# Tuning a minibinder against a DUF982 protein

How can a binder grip a surface where greasy side chains lie among charges? On this DUF982 domain-containing protein from Alphaproteobacteria, the site mixes valine, leucine and phenylalanine with acids and arginines, spread over helices and loops. A partner must cover the nonpolar parts without burying a charge unpaired.

Target sequence: MTDTTRSRDPHDPKGLIREAFRIEGISPEECRSIFVDWALSLAAADPRPALGALLARHADAPAGHPMIAVLREGLADEPAPRRRGGRAARVPGG

Starting binder, 90 residues: SEISWFVYILSELIEIAEERGDEEAVEFLRALLEDIREFGKKRGIRIHPYRHYRWIARALRRGDPEKLRIAASIIARFVHTFLRRVEEEQ

Co-folded model of the target and the binder:
Amino acid sequence: MTDTTRSRDPHDPKGLIREAFRIEGISPEECRSIFVDWALSLAAADPRPALGALLARHADAPAGHPMIAVLREGLADEPAPRRRGGRAARVPGG
Amino acid sequence: SEISWFVYILSELIEIAEERGDEEAVEFLRALLEDIREFGKKRGIRIHPYRHYRWIARALRRGDPEKLRIAASIIARFVHTFLRRVEEEQ
């Protein structure tokens, strides 16, 4: 019987996101840098499908972990149930 | 601070886009940088050198043109989400 502890995650093939959860005291800036590096390692141009899978895979991580926040930010343009009212008043041009 | 990270990363992306002659990316990234700088100015947040970013800057420079656009899109999403979230504080 194979009680594998960890199979390769096709959405994190180099384990970059996983390692962010193992770094004690990781800062939000470090998480953002790792996120960018991870996204650059993907073959697909759109990282959003992988983000959903990663959030599900790391659902037991502390909710306040900075990488969880960064992963959620990567999904921010989803037509979310949360009616944020995103009226970005850019009319002043800037 | 996250403002310092944004400024550093955007500045690096702009330099790369300029080296490649990608004027559209330069204008897009400069607009984001200006938004972040205006936010920092309004909040009195000082921008500090942040030398811990150099490894990601090197990764960005090794990327092909498609990778630059991916990074720009990600940074834009981060900037917009960050600015929207902090608006709730005011």

Initially, binder E2, W5 and Y53 gather around target E29, while W55 and I56 lie against target S33 and D37. The binder's fourth helix runs past target L40, F35 and E73.

Every structure and outcome here comes from computation rather than experiment. Each step applies a few swaps to the incumbent, the best design so far, and they carry forward only if the variant scores above it. Swaps always name binder residues.

## Step 1: R77K + R85H

The variant scores level with the incumbent, and neither swap is kept. Binder R77 rests on target G74, close to the like charge of target R48. Lysine keeps the G74 contact and hydrogen-bonds to the target backbone at G74 and A76, while H85 gives up a marginal touch on target E73. The new bonds bring no net gain in this pairing.

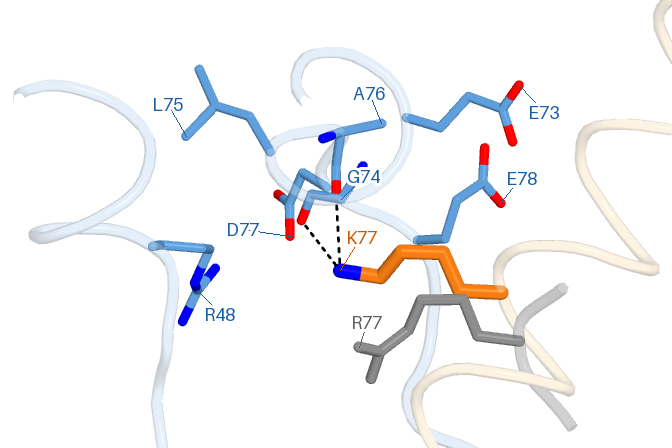
R77K near target R48, G74 and A76, with the old side chain gray, the new one orange and target residues blue. Here and below, any dashes link polar atoms that lie close in one sampled model; the description keeps to bonds found in a majority of the models.

## Step 2: E2F + I56Q

This pair scores far below the incumbent and has no dependable pose. Phenylalanine cannot replace the salt bridge from binder E2 to target R32. Glutamine brings a polar amide where I56 fits against target S33, V36 and D37. Either change could explain the drop.

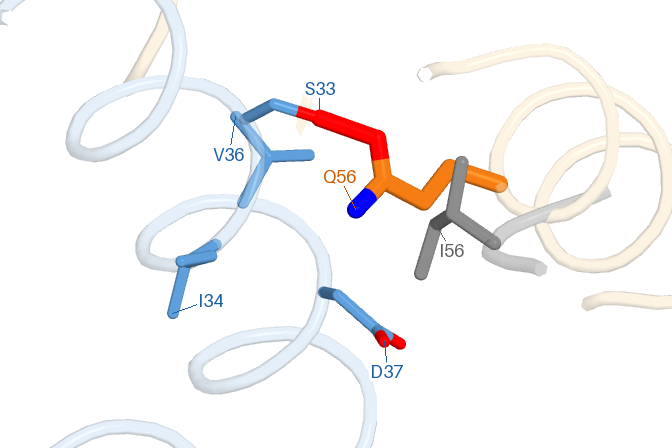
I56Q beside target S33, V36 and D37.

## Step 3: F6Y + E66D + R77Q

The result falls below the incumbent. Binder Y6 only grazes target R32, as F6 does, and D66 loses a faint contact with target A45. Q77 hydrogen-bonds to the backbone of target G74 but no longer packs against it, and binder E2 stops packing on target E29. Removing the charge near target R48 is evidently not enough to improve this combination.

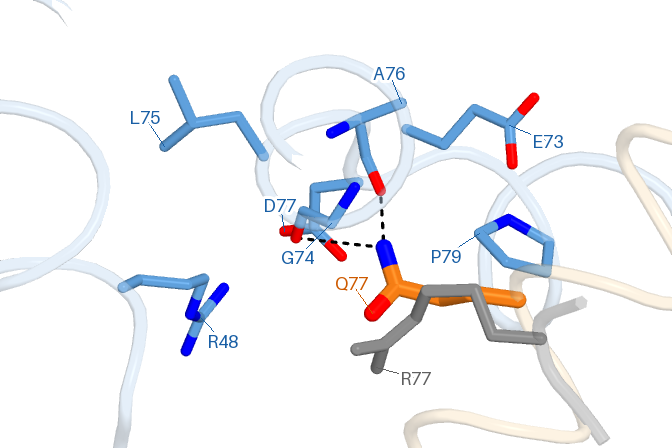
R77Q near target R48 and G74.

## Step 4: D35M + I70V + R77E

These swaps score far below the incumbent, leaving the placement uncertain. Binder D35 has no stable target contact, and valine shortens the side chain that reaches target A45. Glutamate at binder 77 might seem suited to target R48, but it may also face target acids such as E73 and backbone carbonyls, to which it cannot donate hydrogen bonds.

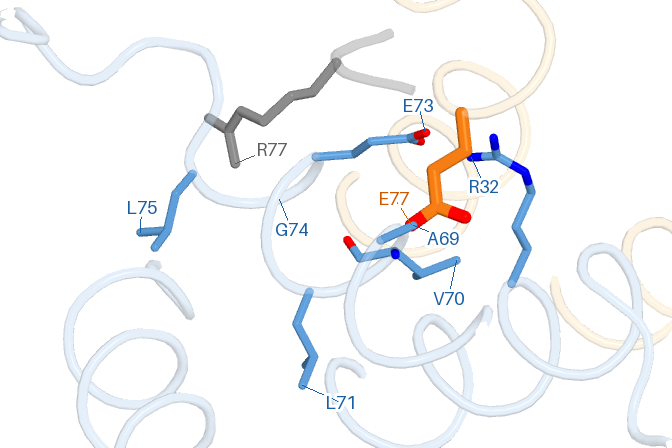
R77E near target E73 and G74, with the variant overlaid on the earlier design's pose.

## Step 5: E2D + Y50Q + I56L

The trio scores above the incumbent and replaces it. Binder D2 keeps the salt bridge to target R32 and the backbone hydrogen bond to target E29, despite lying near that residue's like charge. L56 covers the same residues as isoleucine, and Q50 makes no lasting contact.

Nearby, binder Y53 adds packing on target E30 and S33 and a hydrogen bond to the E30 backbone, while W55 leaves target I34. This resettling may underlie the gain, but no single swap can be credited.

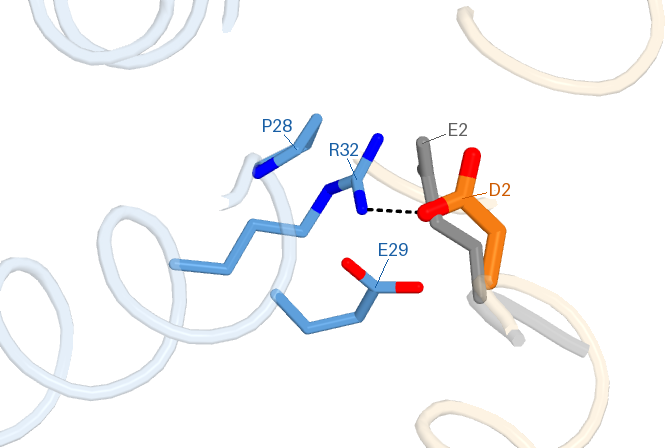
E2D beside target P28, E29 and R32, with the previous binder overlaid on the variant's pose.

## Step 6: W5R + E38Q + Y53N

Here the design scores far below the incumbent, and no pose can be trusted. Binder W5 covers target E29 and R32 and hydrogen-bonds to S33, with Y53 alongside. Arginine and asparagine can form hydrogen bonds but lack those broad aromatic faces. Losing the rings seems a likelier cause than changing E38, which has no regular target contact.

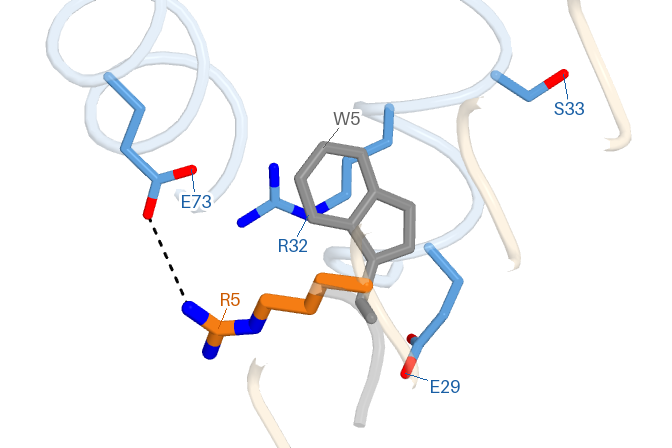
W5R beside target E29, R32 and S33.

## Step 7: D2E + S73R + R84F

The outcome is roughly a tie, so the incumbent stays. Binder E2 holds the same salt bridge to target R32 as aspartate, suggesting that either acid serves. R73 finds no steady partner, and F84 gains a contact with target P81 without an overall benefit.

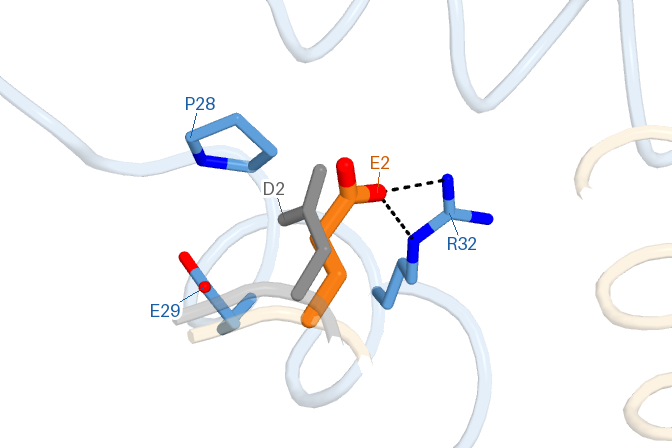
D2E beside target P28, E29 and R32.

## Step 8: L56M + I74L + R77Y

This variant lands far below the incumbent, without a reliable pose. The first two swaps keep nonpolar character but alter the shapes presented to target V36 and F35. Tyrosine is the more drastic change, putting a stiff ring where binder R77 now hydrogen-bonds to the target backbone at A76 and D77. The effects cannot be separated here.

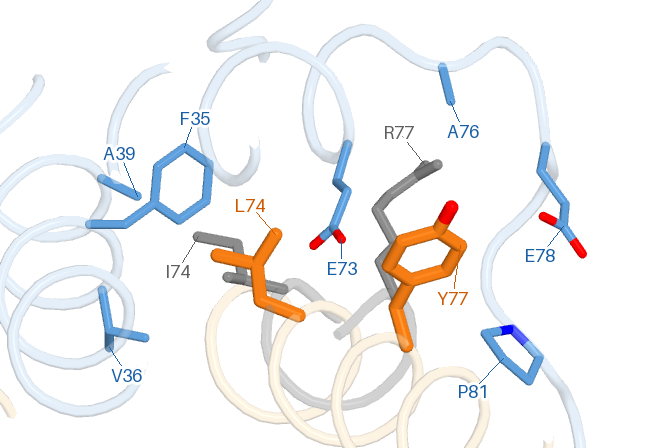
R77Y and I74L near target F35, V36, E73 and A76.

## Step 9: L56F + L60Q + R77L

The set scores far below the incumbent, and its docking is unresolved. F56 may crowd target V36, Q60 makes the contact with target L40 more polar, and the L77 side chain cannot hydrogen-bond at all. Each is a plausible liability.

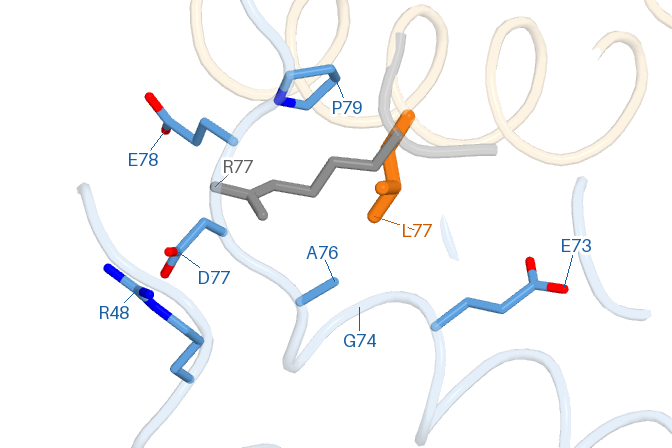
R77L near target G74, A76 and D77.

## Step 10: L60Y + S73D

With no convincing pose, the pair scores far below the incumbent. Binder L60 forms a leucine-to-leucine contact with target L40, where tyrosine may be too bulky. Binder S73 has no persistent contact, though an acid there could be unwelcome near the target's acidic loop.

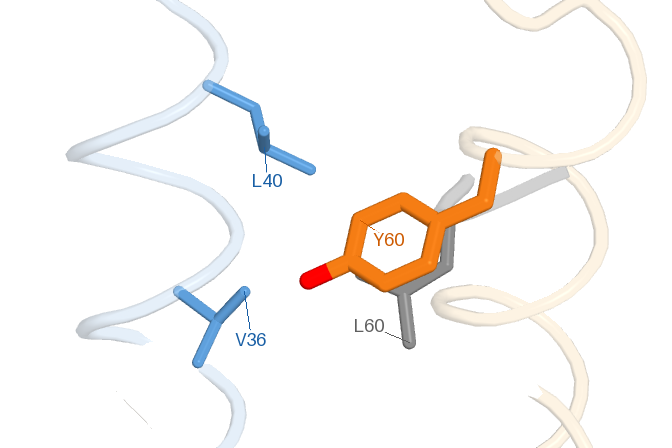
L60Y beside target V36 and L40.

## Step 11: A31E + I70L + R77K

This combination scores above the incumbent, and all three swaps carry forward. Binder L70 trades target A45 for A39 and P47, nonpolar neighbors that suit leucine. K77 hydrogen-bonds to the target backbone at G74 and A76, still near target R48. Binder E31 stays clear of the target, and Y53 loses its backbone hydrogen bond.

Since R77K also appears in the tie at step 1, the repacking at binder 70 is an appealing explanation, though it is never tested alone.

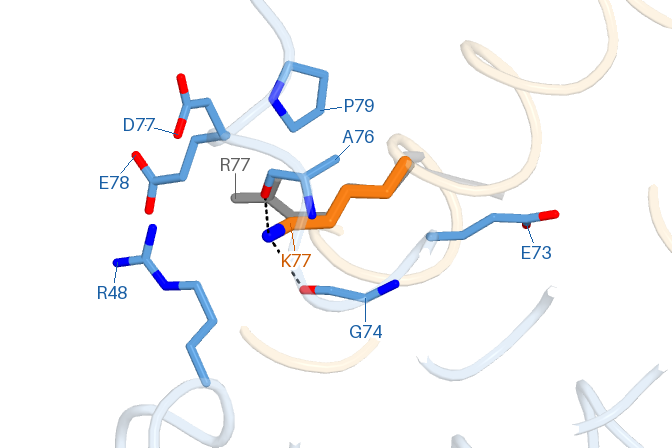
R77K near target R48, G74 and A76.

## Step 12: A76M + H80D

The variant scores below the incumbent. Both new side chains reach target P79, and binder D80 forms a salt bridge with target R82. However, binder W5 stops packing on target S33, and R85 loses a salt bridge to target E73. The new loop contacts may not repay those lost on the helices.

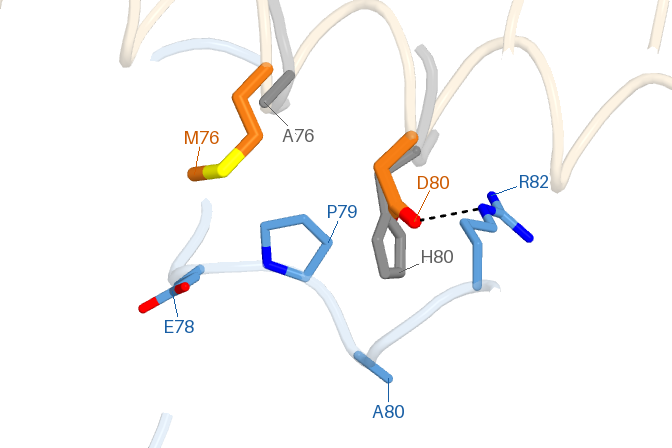
H80D and A76M beside target E78, P79 and R82.

## Step 13: W5E + F28R + A59K

These swaps score far below the incumbent, and the binder shifts. Binder E5 pairs with target R32 but sits near the like charge of E29 and loses tryptophan's hold on S33. R28 only brushes target E78 and P79. K59 bonds to target D37 and S41 while approaching the positive target K14.

Binder Y53 also leaves target E29 and E30, and L56 leaves S33. New salt bridges seem a poor exchange for this packing.

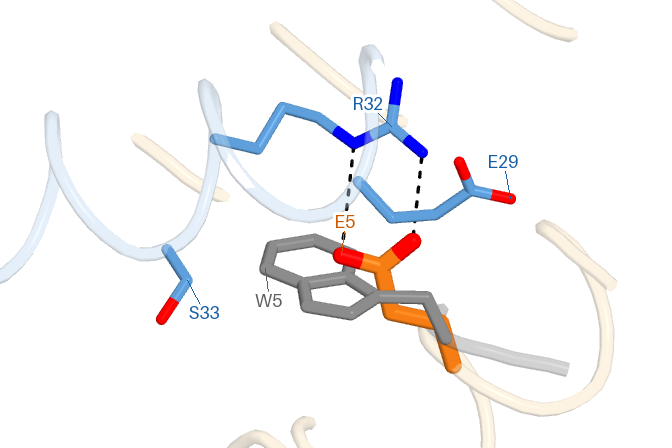
W5E beside target E29, R32 and S33.

## Step 14: F28R + D64S + I74L

The design scores about even with the incumbent and is not adopted. Binder L74 keeps target F35 and adds G74, while R28 and S64 have no stable contacts. Binder I75 gains target V36 as W5 loses packing on S33. F28R and I74L appear tolerable, which points suspicion at their companions in steps 13 and 8.

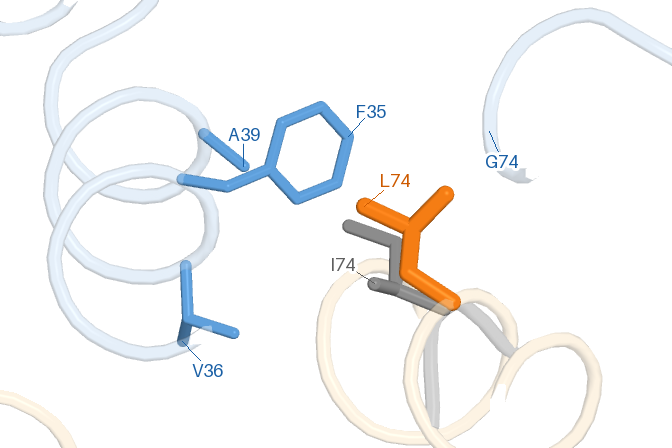
I74L beside target F35, V36 and G74.

## Step 15: W5E + F28R + T81A

This version scores below the incumbent, again in a shifted pose. Binder R28 forms a salt bridge with target E78, and A81 keeps threonine's contact with target E73. E5 once more sits between attraction to target R32 and repulsion from E29, and binder Y53 again loses target E29 and E30. The repeated pattern suggests that W5 helps seat this end of the interface.

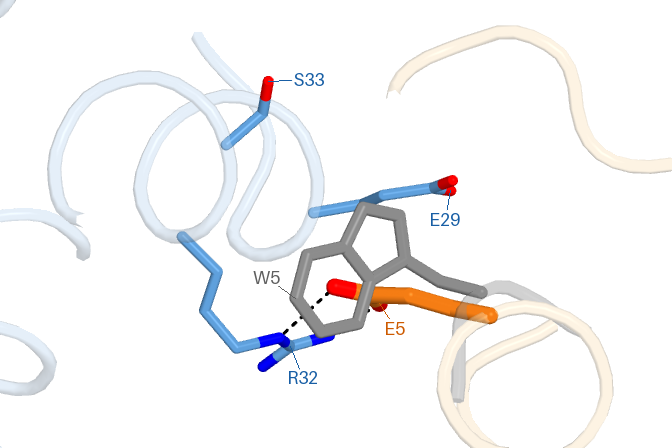
W5E among target E29, R32 and S33.

## Step 16: Y53H + W55H + K77N

The binder moves and scores below the incumbent. Its H53 hydrogen-bonds to target S33 but gives up tyrosine's packing, and H55 hardly reaches target D37. N77 loses lysine's bonds to the target backbone. All three side chains are smaller and probably fall short of their former partners.

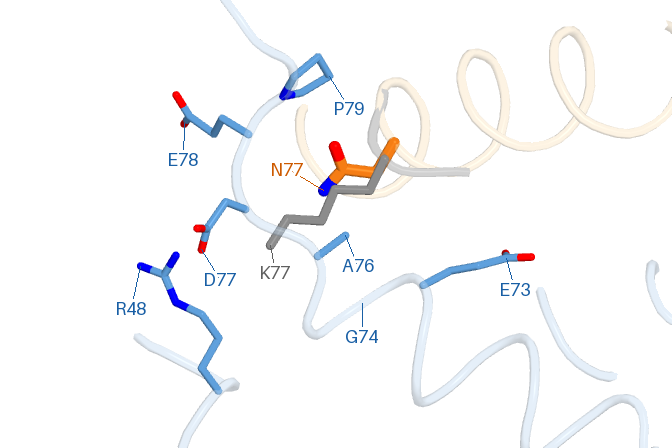
K77N near target E73, G74, A76 and E78.

## Step 17: E38R + T81A

The pair scores above the incumbent and takes its place. Binder R38 makes no consistent target contact, and A81 rests on target E73 as threonine does. The gains appear elsewhere: binder F28 meets target P79 and A80, and R69 meets target P81. A smaller residue at 81 or the charge reversal at 38 might help that loop settle, but the direct contacts do not explain the improvement.

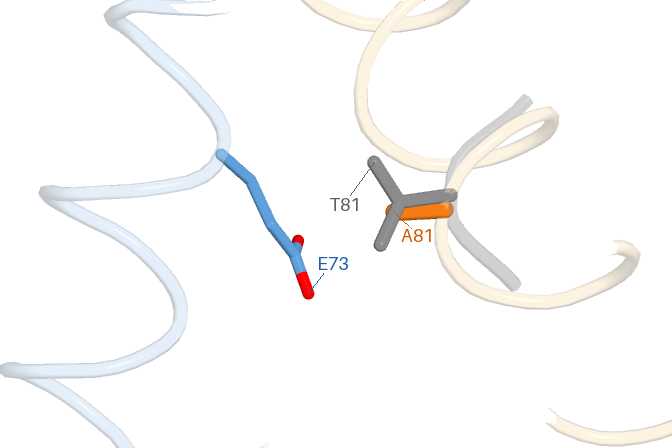
T81A beside target E73, with the previous binder overlaid on the variant's pose.

## The resulting design

The step 17 design is the best overall, scoring far above the start with a confidently predicted interface. It carries E2D + A31E + E38R + Y50Q + I56L + I70L + R77K + T81A.

Final sequence: SDISWFVYILSELIEIAEERGDEEAVEFLRELLEDIRRFGKKRGIRIHPQRHYRWLARALRRGDPEKLRLAASIIAKFVHAFLRRVEEEQ

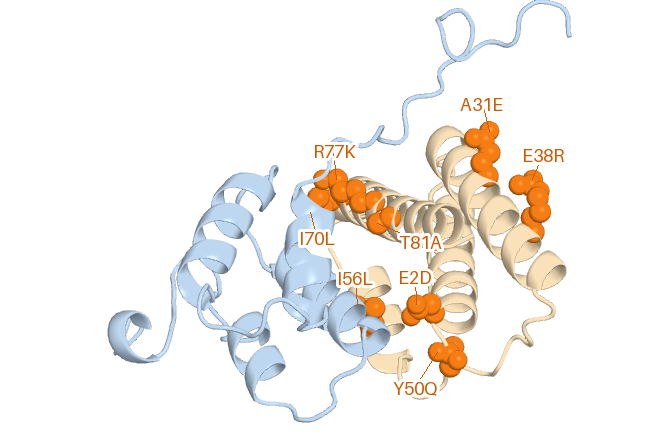
The whole final complex, with the target pale blue, the binder pale orange and side chains that differ from the start as orange spheres.

## What this target wants

The predictions favor an acid at binder position 2 to pair with target R32, and large aromatics at 5, 53 and 55 along the target helix from E29 to D37. They favor branched nonpolar side chains in the middle: leucine or isoleucine at 56 against target V36, leucine at 60 against L40, leucine at 70 against A39 and P47, and isoleucine or leucine at 74 against F35. Binder K67 and F78 keep their hold on target L40 and F35 from start to finish, but are never varied.

At binder 77, the preference is for lysine or arginine, long donors that can reach the target backbone around A76 despite nearby R48. Alanine suffices at binder 81, and in the final model binder R85 pairs with target E73 while F28 lies against the target's P79–P81 loop.

The modelled results argue against shrinking or replacing the aromatics, putting polar or bulky residues at 56 or 60, removing the positive charge at 77, and adding salt bridges at the expense of existing packing. Because every step combines swaps, these preferences remain inferences.